Side-chain swaps in a nanobody directed at Cas2

The site considered here on the CRISPR-associated endoribonuclease Cas2 posed a problem of mixed chemistry. Its strands and neighboring loops presented aromatic and aliphatic side chains alongside charged ones, so a binder had to cover nonpolar surface without leaving polar groups cut off from both water and a bonding partner. The structures and binding effects described here were all predicted by computation rather than measured.

Target sequence: MFVILVYDVKAKRNNKILKTCRKYLRHVQKSVFEGNLTEAKLKRLKNELKKISNEKEDSIIIYRFETLKYSSKEVLGTYEEDSVFL

Starting nanobody (VHH, 122 residues): QVQLQESGGGLVQPGGSLRLSCAASGFTIGDYGMSWVRQAPGEGREWVSYISMKRDITYYARSVKGRFTIARDNVKNTLYLLMDSLKSDDTAVYYCARYDIDLKRGKITDHWGQGTQVTVSS

A model of the two together, with the target as the first chain:
């Protein structure tokens, strides 16, 4: 499947997140990665990112592009847009 | 002002070929990730193909891989979809899309053209 990954993480964790993403995806711009992944590789990437990110401070969003639908979104960590304003 | 205008659709027989064009204005096409997306009557949107910003790295949905080619001409500021071996299942309105990435919110929004109709019928 084709994937676009976007993150917003604290500066102290940025290098680790970036290096981890480079193992699986192509770096295209600041905090943005893209590429083809199998389900197994995506699961490994998500598990590695969970080990180094902070669920309460970091946001990692993964967009999956598949034949049967335009896209689906997965969020690792805090999604600030809706949950913080409460 | 960002505009995307698709063209090149039409009626074609199964096994035929078409080239779709997406003329872009208000931005430099090479600075953004771009896609072709299609929508058949009464169905949701289906992702078809993607080309990376800055580079000619391409990605395809399984249903079109080996039959379709996405390409970009930075001089003409135009995106193309070369479609070969067309089937009835390829009948849809085809849109080009530009992706805007909101780094603060970690999300992608998209801009669409008006679409061009492709009809594959015997």
């Amino acid at each position: 499947m084709f994937v676009i990954l976007v993150y917003d993480v604290k500066a102290k964790r940025n290098n680790k997140i970036l290096k981890t993403c480079r193992k699986y995806l192509r770096h295209v711009q600041k905090s943005v990665f893209e590429g083809n992944l199998t389900e197994a590789k995506l699961k490994r990437l998500k598990n590695e990112l969970k080990k180094i990110s902070n669920e309460k401070e970091d946001s990692i969003i993964i967009y999956r592009f598949e034949t049967l639908k335009y896209s689906s979104k997965e969020v690792l960590g805090t999604y600030e847009e809706d949950s913080v304003f409460l | 002002q960002v505009q995307l205008q698709e063209s090149g659709g039409g009626l074609v027989q199964p096994g035929g070929s078409l080239r779709l064009s997406c003329a872009a204005s208000g931005f430099t096409i090479g600075d953004y990730g771009m896609s072709w997306v299609r929508q058949a009557p009464g169905e949701g949107r289906e992702w078809v193909s993607y080309i990376s910003m800055k580079r000619d790295i391409t990605y395809y949905a399984r249903s079109v891989k080996g039959r379709f080619t996405i390409a970009r001409d930075n001089v003409k500021n135009t995106l193309y979809l070369l479609m070969d071996s067309l089937k009835s299942d390829d009948t849809a309105v085809y849109y080009c899309a530009r992706y805007d990435i909101d780094l603060k919110r970690g999300k992608i929004t998209d801009h669409w053209g008006q679409g061009t109709q492709v009809t594959v019928s015997s």

Residues were numbered sequentially along each chain, with no antibody numbering scheme, and CDR2 and CDR3 denote the binder's second and third complementarity-determining loops. Each variant carried one swap in the binder and was compared with the running best, initially the starting design.

With Gly106 to Pro in place in CDR3, the binder was predicted to underperform the running best by a wide margin. The glycine had only grazed target Val6, Ile61 and Tyr63, and the variant could not be placed reliably on the target. Proline restricts the backbone, which the loop may not have accommodated in this sequence context.

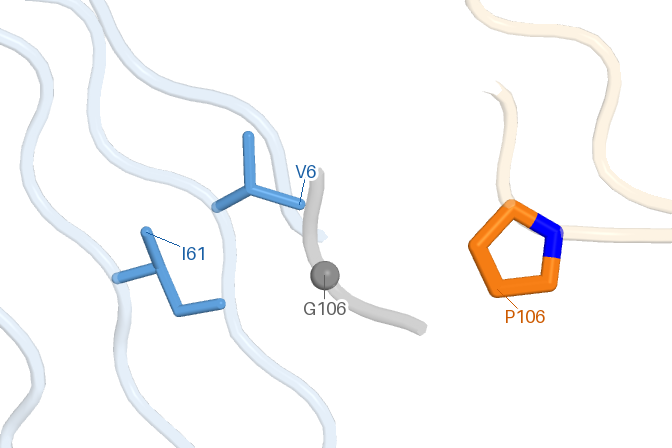
Gly106 to Pro, overlaid on the earlier design's pose, with the old residue in gray, the new one in orange and target Val6 and Ile61 in blue. Here and below, any dashes link polar atoms that lie close in one sampled model; the description keeps to bonds found in a majority of the models.

For the binder carrying Leu103 to Thr in CDR3, the modelled association was strongly disfavored relative to the running best. Leucine had rested against target Lys30, whereas threonine gave no dependable binding geometry. The smaller, more polar side chain may have deprived the loop of useful hydrophobic bulk.

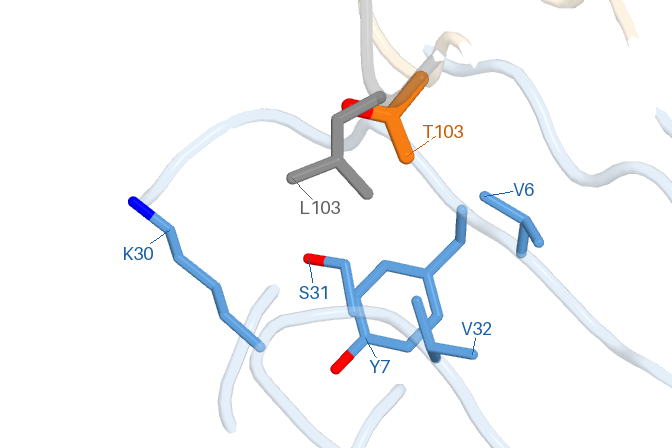
Leu103 to Thr, shown with target Lys30, Ser31 and Val32.

Against the target, the Tyr99 to His variant was predicted to perform better than the running best. Like tyrosine, histidine at this CDR3 position lay against target Phe65 and Tyr70 and hydrogen-bonded to Tyr70. Elsewhere, binder Asp110 gained packing with Tyr70, and binder Leu103 eased away from target Lys30. The smaller ring may have let the loop settle differently, although its own contacts did not explain the gain. His99 was carried forward.

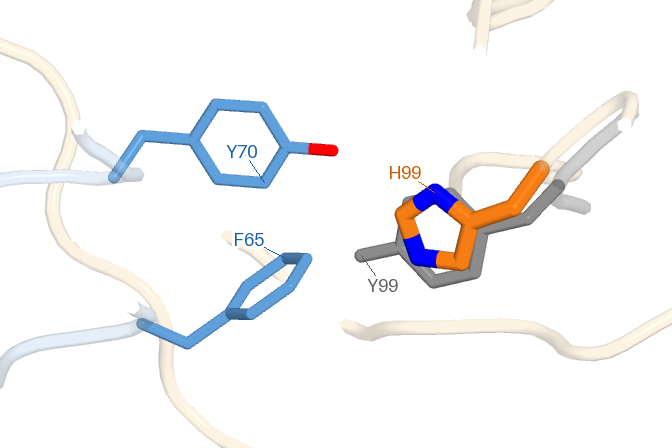
Tyr99 to His, shown with target Phe65 and Tyr70.

With Ile101 to Asp in place, the binder fell far below the running best in the predictions. This CDR3 isoleucine had covered target Val6 and Val32, and no convincing complex emerged with aspartate. A carboxylate is costly to strip of water, and the valines probably offered nothing to repay that cost.

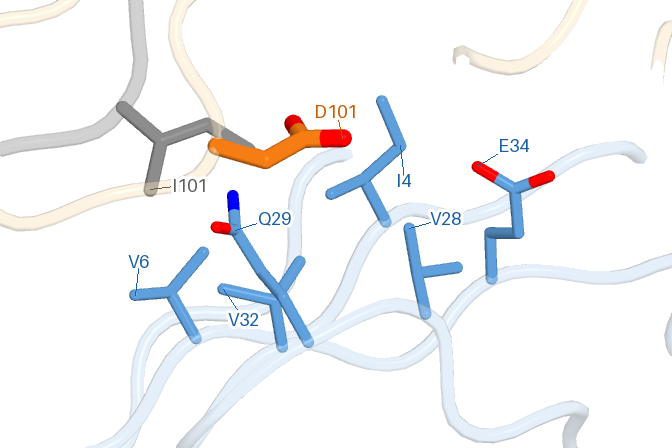
Ile101 to Asp, overlaid on the earlier design's pose, with target Val6, Val32 and Glu34.

For the binder carrying Thr109 to Val in CDR3, the computed association was heavily disfavored relative to the running best. Threonine had made no persistent contact with the target, and the variant's placement was uncertain, so the contacts offered no explanation. Valine has a methyl in place of the hydroxyl, which may have helped shape the loop.

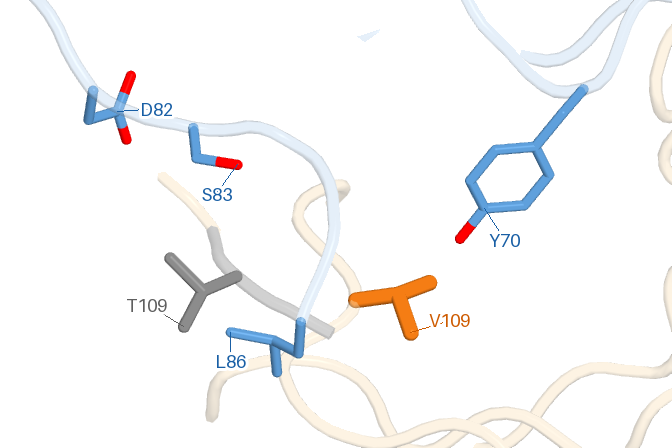
Thr109 to Val, overlaid on the earlier design's pose, with target Tyr70, Asp82, Ser83 and Leu86.

The Lys107 to Asp variant was predicted to perform far worse than the running best. The CDR3 lysine had only brushed target Val6, Tyr63 and Tyr79, yet its replacement left no trustworthy docked arrangement. Shortening the side chain and reversing its charge near target Asp82 could have been unfavorable, but the light contacts did not establish a cause.

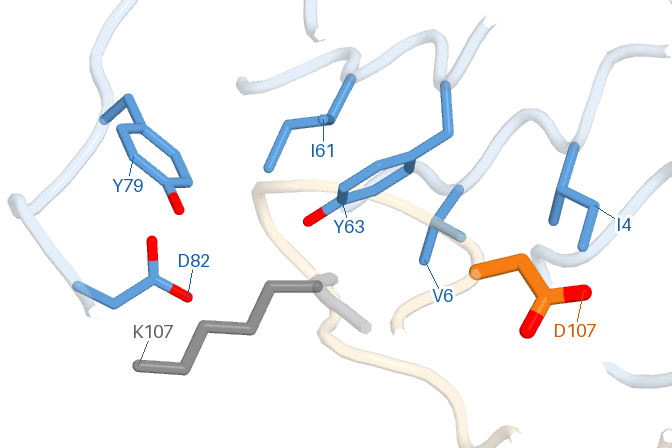
Lys107 to Asp, overlaid on the earlier design's pose, with target Val6, Tyr63, Tyr79 and Asp82.

With Arg105 to Tyr in place in CDR3, the binder was expected to underperform the running best. A salt bridge with target Glu80 gave way to simple packing against that residue. Binder His99 also lost its hydrogen bond and packing with target Tyr70, and binder Met53 lost contact with target Val28. A neutral ring was apparently a poor substitute for the charge pair, though the other losses may have contributed.

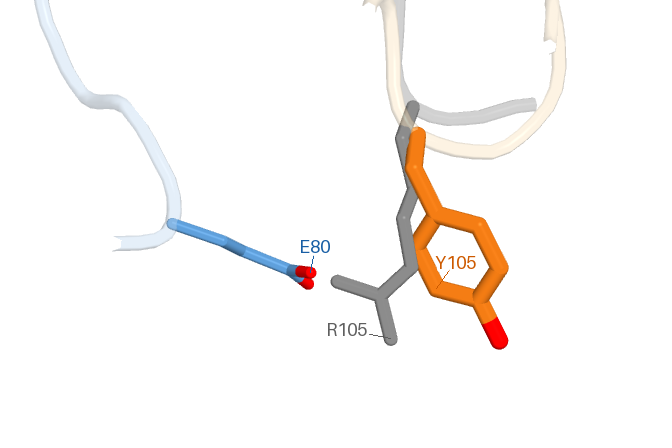
Arg105 to Tyr, shown with target Glu80.

For the binder carrying Asp110 to Leu, the predicted association was favored over the running best. The CDR3 aspartate had touched and hydrogen-bonded to target Tyr70, while leucine instead met Phe85 and Leu86 at the target's C terminus. In the binder framework, Val37 and Trp112 gained contact with target Leu86, Val37 and Trp47 parted from target Tyr70, and Glu46 left target Thr67. A hydrophobic cluster around the target's tail plausibly outweighed these losses. Leu110 was retained alongside His99.

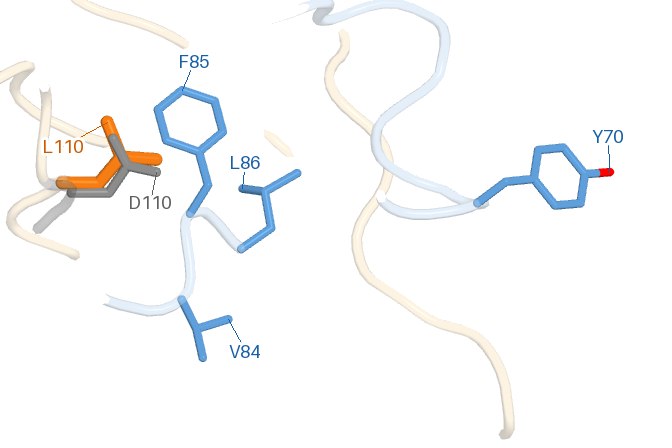
Asp110 to Leu, shown with target Tyr70, Phe85 and Leu86.

Against the target, the Ile108 to Tyr variant performed worse than the running best in the modelling. This CDR3 isoleucine had nestled against target Ile4, Val6 and Tyr63, with a backbone hydrogen bond to Tyr63. Tyrosine kept the Tyr63 packing and reached target Phe85 but gave up the rest. New contacts from binder Ile101 to target Val6 and binder Lys107 to target Asp82 did not compensate, suggesting that the ring fitted poorly where a compact aliphatic group had sat.

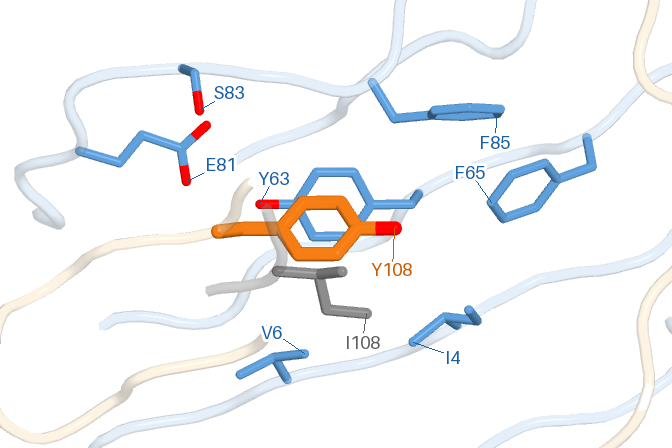
Ile108 to Tyr, shown with target Ile4, Val6, Tyr63 and Phe85.

With Tyr50 to Phe in place in CDR2, the binder was predicted to underperform the running best. The ring still met target Phe2, Ile4 and Glu34, but the hydrogen bond to Glu34 disappeared with the hydroxyl, probably leaving that carboxylate less well satisfied. Binder Ser52 also lost a hydrogen bond to target Arg26, and binder Val37 and Leu110 lost contact with target Leu86 and Phe85, respectively.

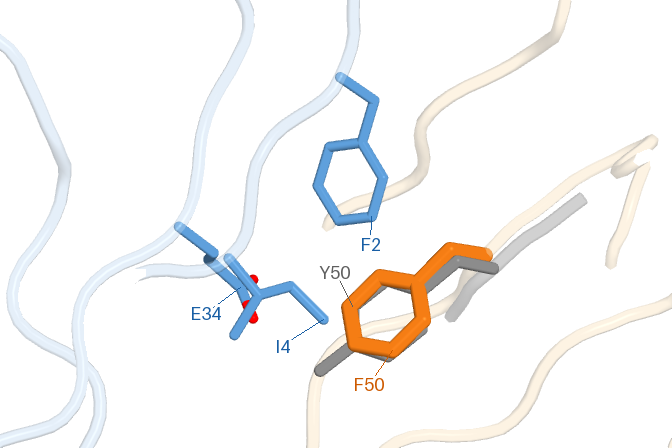
Tyr50 to Phe, shown with target Phe2, Ile4 and Glu34.

For the binder carrying Tyr50 to Val, the modelled association was strongly disfavored relative to the running best. No reliable complex was obtained. Valine lacked both the hydroxyl that had bonded to target Glu34 and the ring that had covered target Phe2 and Ile4. The milder loss with phenylalanine suggested that both features contributed.

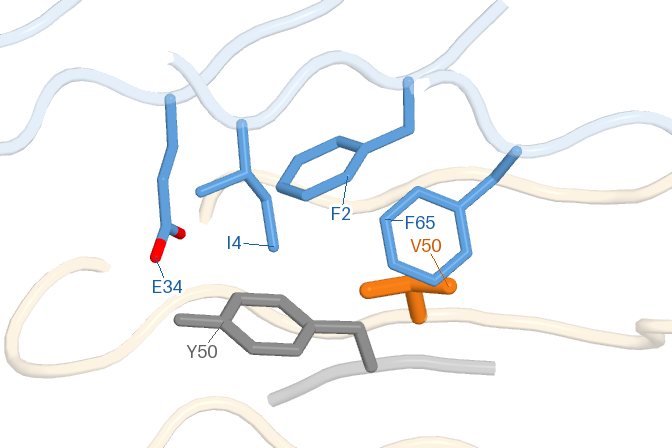
Tyr50 to Val, shown with target Phe2, Ile4, Glu34 and Phe65.

The Ile108 to Thr variant was computed to perform far worse than the running best. Threonine preserved the packing and backbone hydrogen bond with target Tyr63 but no longer reached target Ile4 or Val6. Binder Val37, Leu110 and Trp112 also lost contacts with the target's tail. Since tyrosine had likewise surrendered Ile4 and Val6, a close nonpolar fit to this strand appeared important.

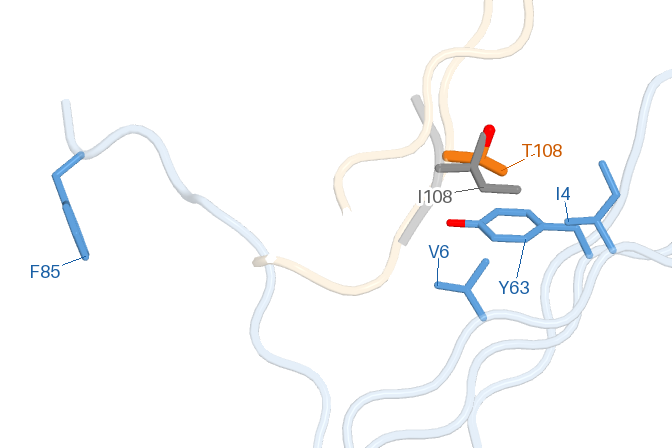
Ile108 to Thr, shown with target Ile4, Val6, Tyr63 and Phe85.

With Tyr59 to Leu in place in CDR2, the binder was predicted to trail the running best by a large margin. Tyrosine had stretched across target Phe2, Gly35 and Asn36, and the leucine variant found no well-defined position on the target. A flat ring can lie close to the backbone exposed at a glycine, something a branched side chain may have been unable to reproduce.

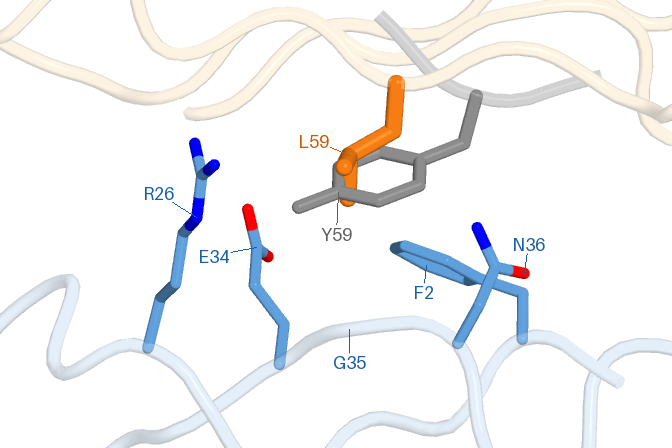
Tyr59 to Leu, shown with target Phe2, Gly35 and Asn36.

For the binder carrying Ile101 to Val, the expected association was on par with the running best. Both side chains contacted target Val32, and binder Glu43 picked up a contact with target Lys69. Set beside the aspartate result, this suggested that nonpolar character mattered more here than exact size. Ile101 stayed in place.

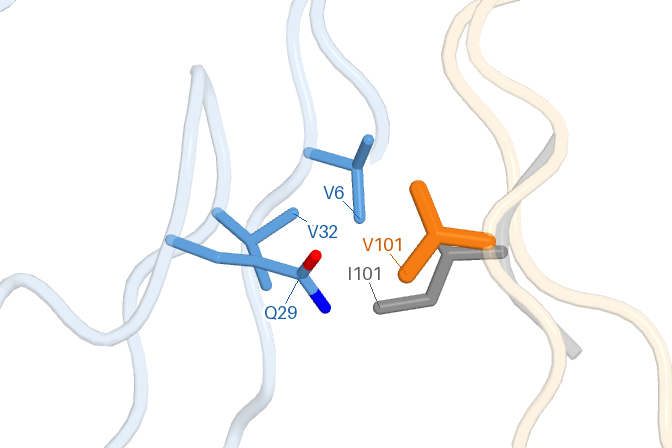
Ile101 to Val, shown with target Val6, Gln29 and Val32.

Against the target, the Leu103 to Ile variant was predicted to perform about as well as the running best. Leucine by then only skimmed target Asp8, Lys30 and Val32. Isoleucine sat more firmly against Val32, and binder Ile101 regained target Val6, without a clear benefit. Either hydrophobic isomer seemed acceptable, and Leu103 was kept.

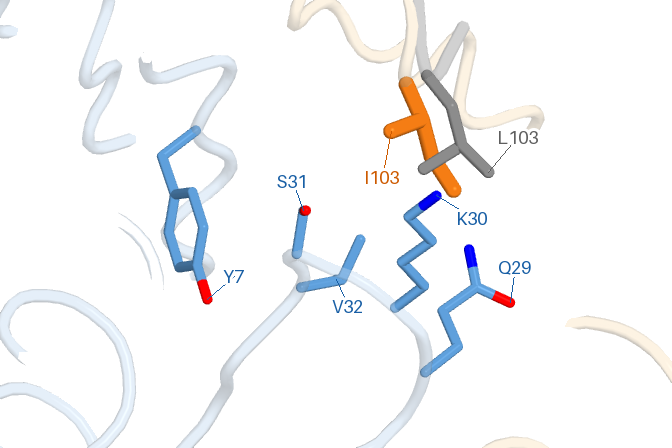
Leu103 to Ile, shown with target Lys30, Ser31 and Val32.

With Gly106 to Pro in place, now alongside His99 and Leu110, the binder was predicted to outperform the running best. Glycine had made only glancing contact with target Val6, Tyr7, Asp8 and Ile61. Proline pressed against all of these and target Ser59, although binder Val37 lost target Leu86. The ring probably filled space and steadied the loop. Because the same swap had fared very poorly in the starting design, its benefit appeared to depend on His99, Leu110 or both, which no variant distinguished. Pro106 was carried forward.

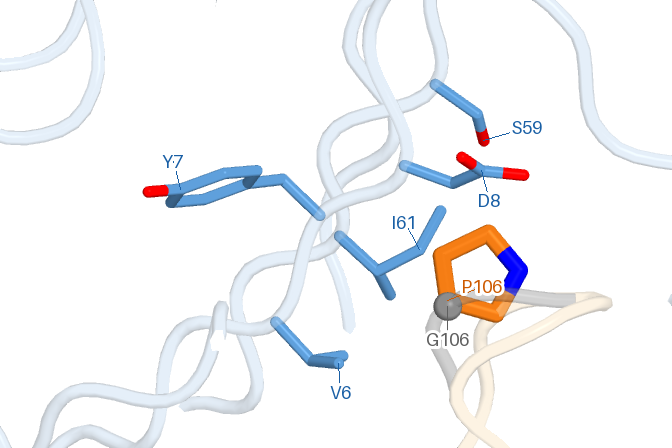
Gly106 to Pro, shown with target Val6, Tyr7, Asp8, Ser59 and Ile61.

For the binder carrying Tyr59 to Thr, the computed association was far less favorable than for the running best. Threonine retained target Phe2 but lost Gly35 and Asn36, and the binder shifted on the target. Binder Trp47 parted from Phe2, as did binder Ile108 from target Phe85, suggesting that the tyrosine had helped set the binder's orientation.

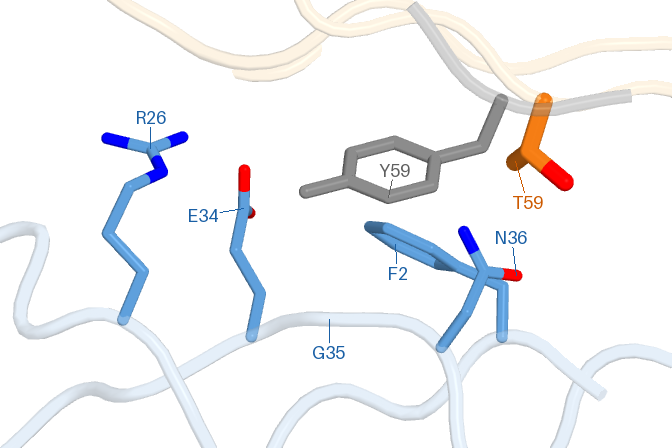
Tyr59 to Thr, shown with target Phe2, Gly35 and Asn36.

The Ile57 to Trp variant performed on par with the running best in the predictions. Both residues at this CDR2 position leaned on target Arg26. Binder Tyr59 gained a hydrogen bond to Arg26 while binder Ser52 lost one to target Glu34, changes that may have offset each other. The swap was not kept.

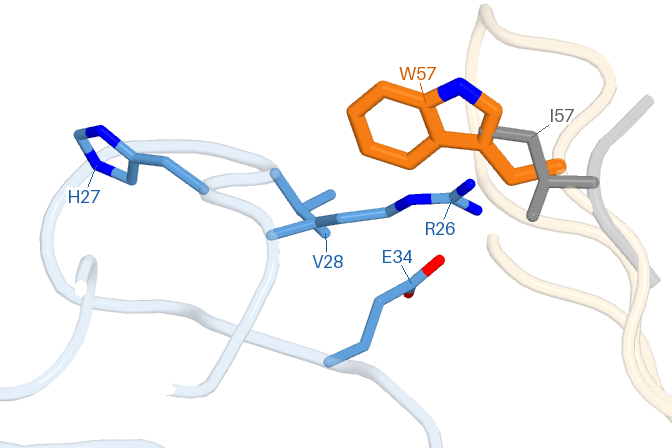
Ile57 to Trp, shown with target Arg26, His27, Val28 and Glu34.

With Tyr59 to Met in place, the binder was predicted to fall far short of the running best. Methionine reached target Phe2 and Gly35 but not Asn36, and binder Ser52 lost its hydrogen bond to target Glu34. Together with leucine and threonine, it pointed to a need for tyrosine's broad, rigid side chain, although no variant separated the roles of ring and hydroxyl.

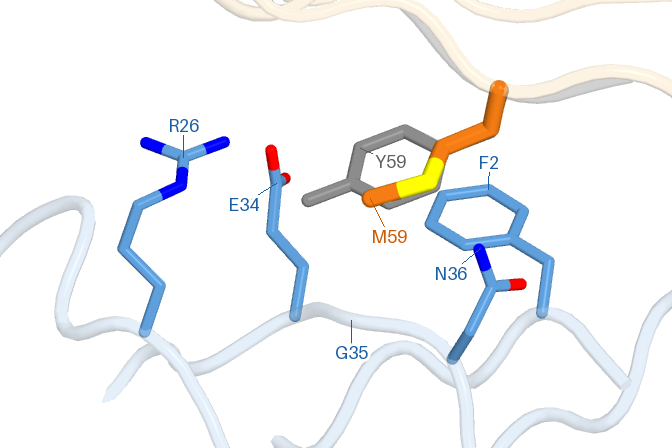
Tyr59 to Met, shown with target Phe2, Glu34, Gly35 and Asn36.

The best design overall combined Tyr99 to His, Asp110 to Leu and Gly106 to Pro. Its predicted binding ranked far above that of the starting design, and its interface was modelled with confidence.

Final sequence: QVQLQESGGGLVQPGGSLRLSCAASGFTIGDYGMSWVRQAPGEGREWVSYISMKRDITYYARSVKGRFTIARDNVKNTLYLLMDSLKSDDTAVYYCARHDIDLKRPKITLHWGQGTQVTVSS

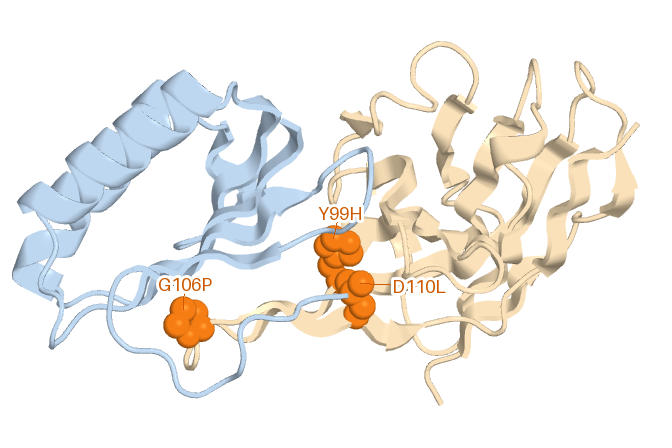
The whole final complex, with the target in pale blue, the binder in pale orange and the changed side chains of His99, Pro106 and Leu110 as orange spheres.

Taken together, the predictions favored a binder that covered the target's nonpolar strands closely and supplied partners for nearby acidic groups. In CDR2, that meant Tyr50, with its ring on target Phe2 and Ile4 and its hydroxyl on Glu34, and Tyr59 across target Phe2, Gly35 and Asn36. In CDR3, they favored His99 beside target Phe65, isoleucine or valine at 101, leucine or isoleucine at 103, and Ile108 against target Ile4 and Tyr63. Binder Leu110 and framework Trp112 engaged the target's hydrophobic tail, while Pro106 was favored in the background containing His99 and Leu110. Binder Arg105, Lys107 and Thr109 were each preferred to the one alternative tried, and position 57 tolerated a larger residue. The predictions argued against polar replacements at binder positions 101, 103 and 108, a bulky ring at 108, and nonaromatic side chains at 50 or 59.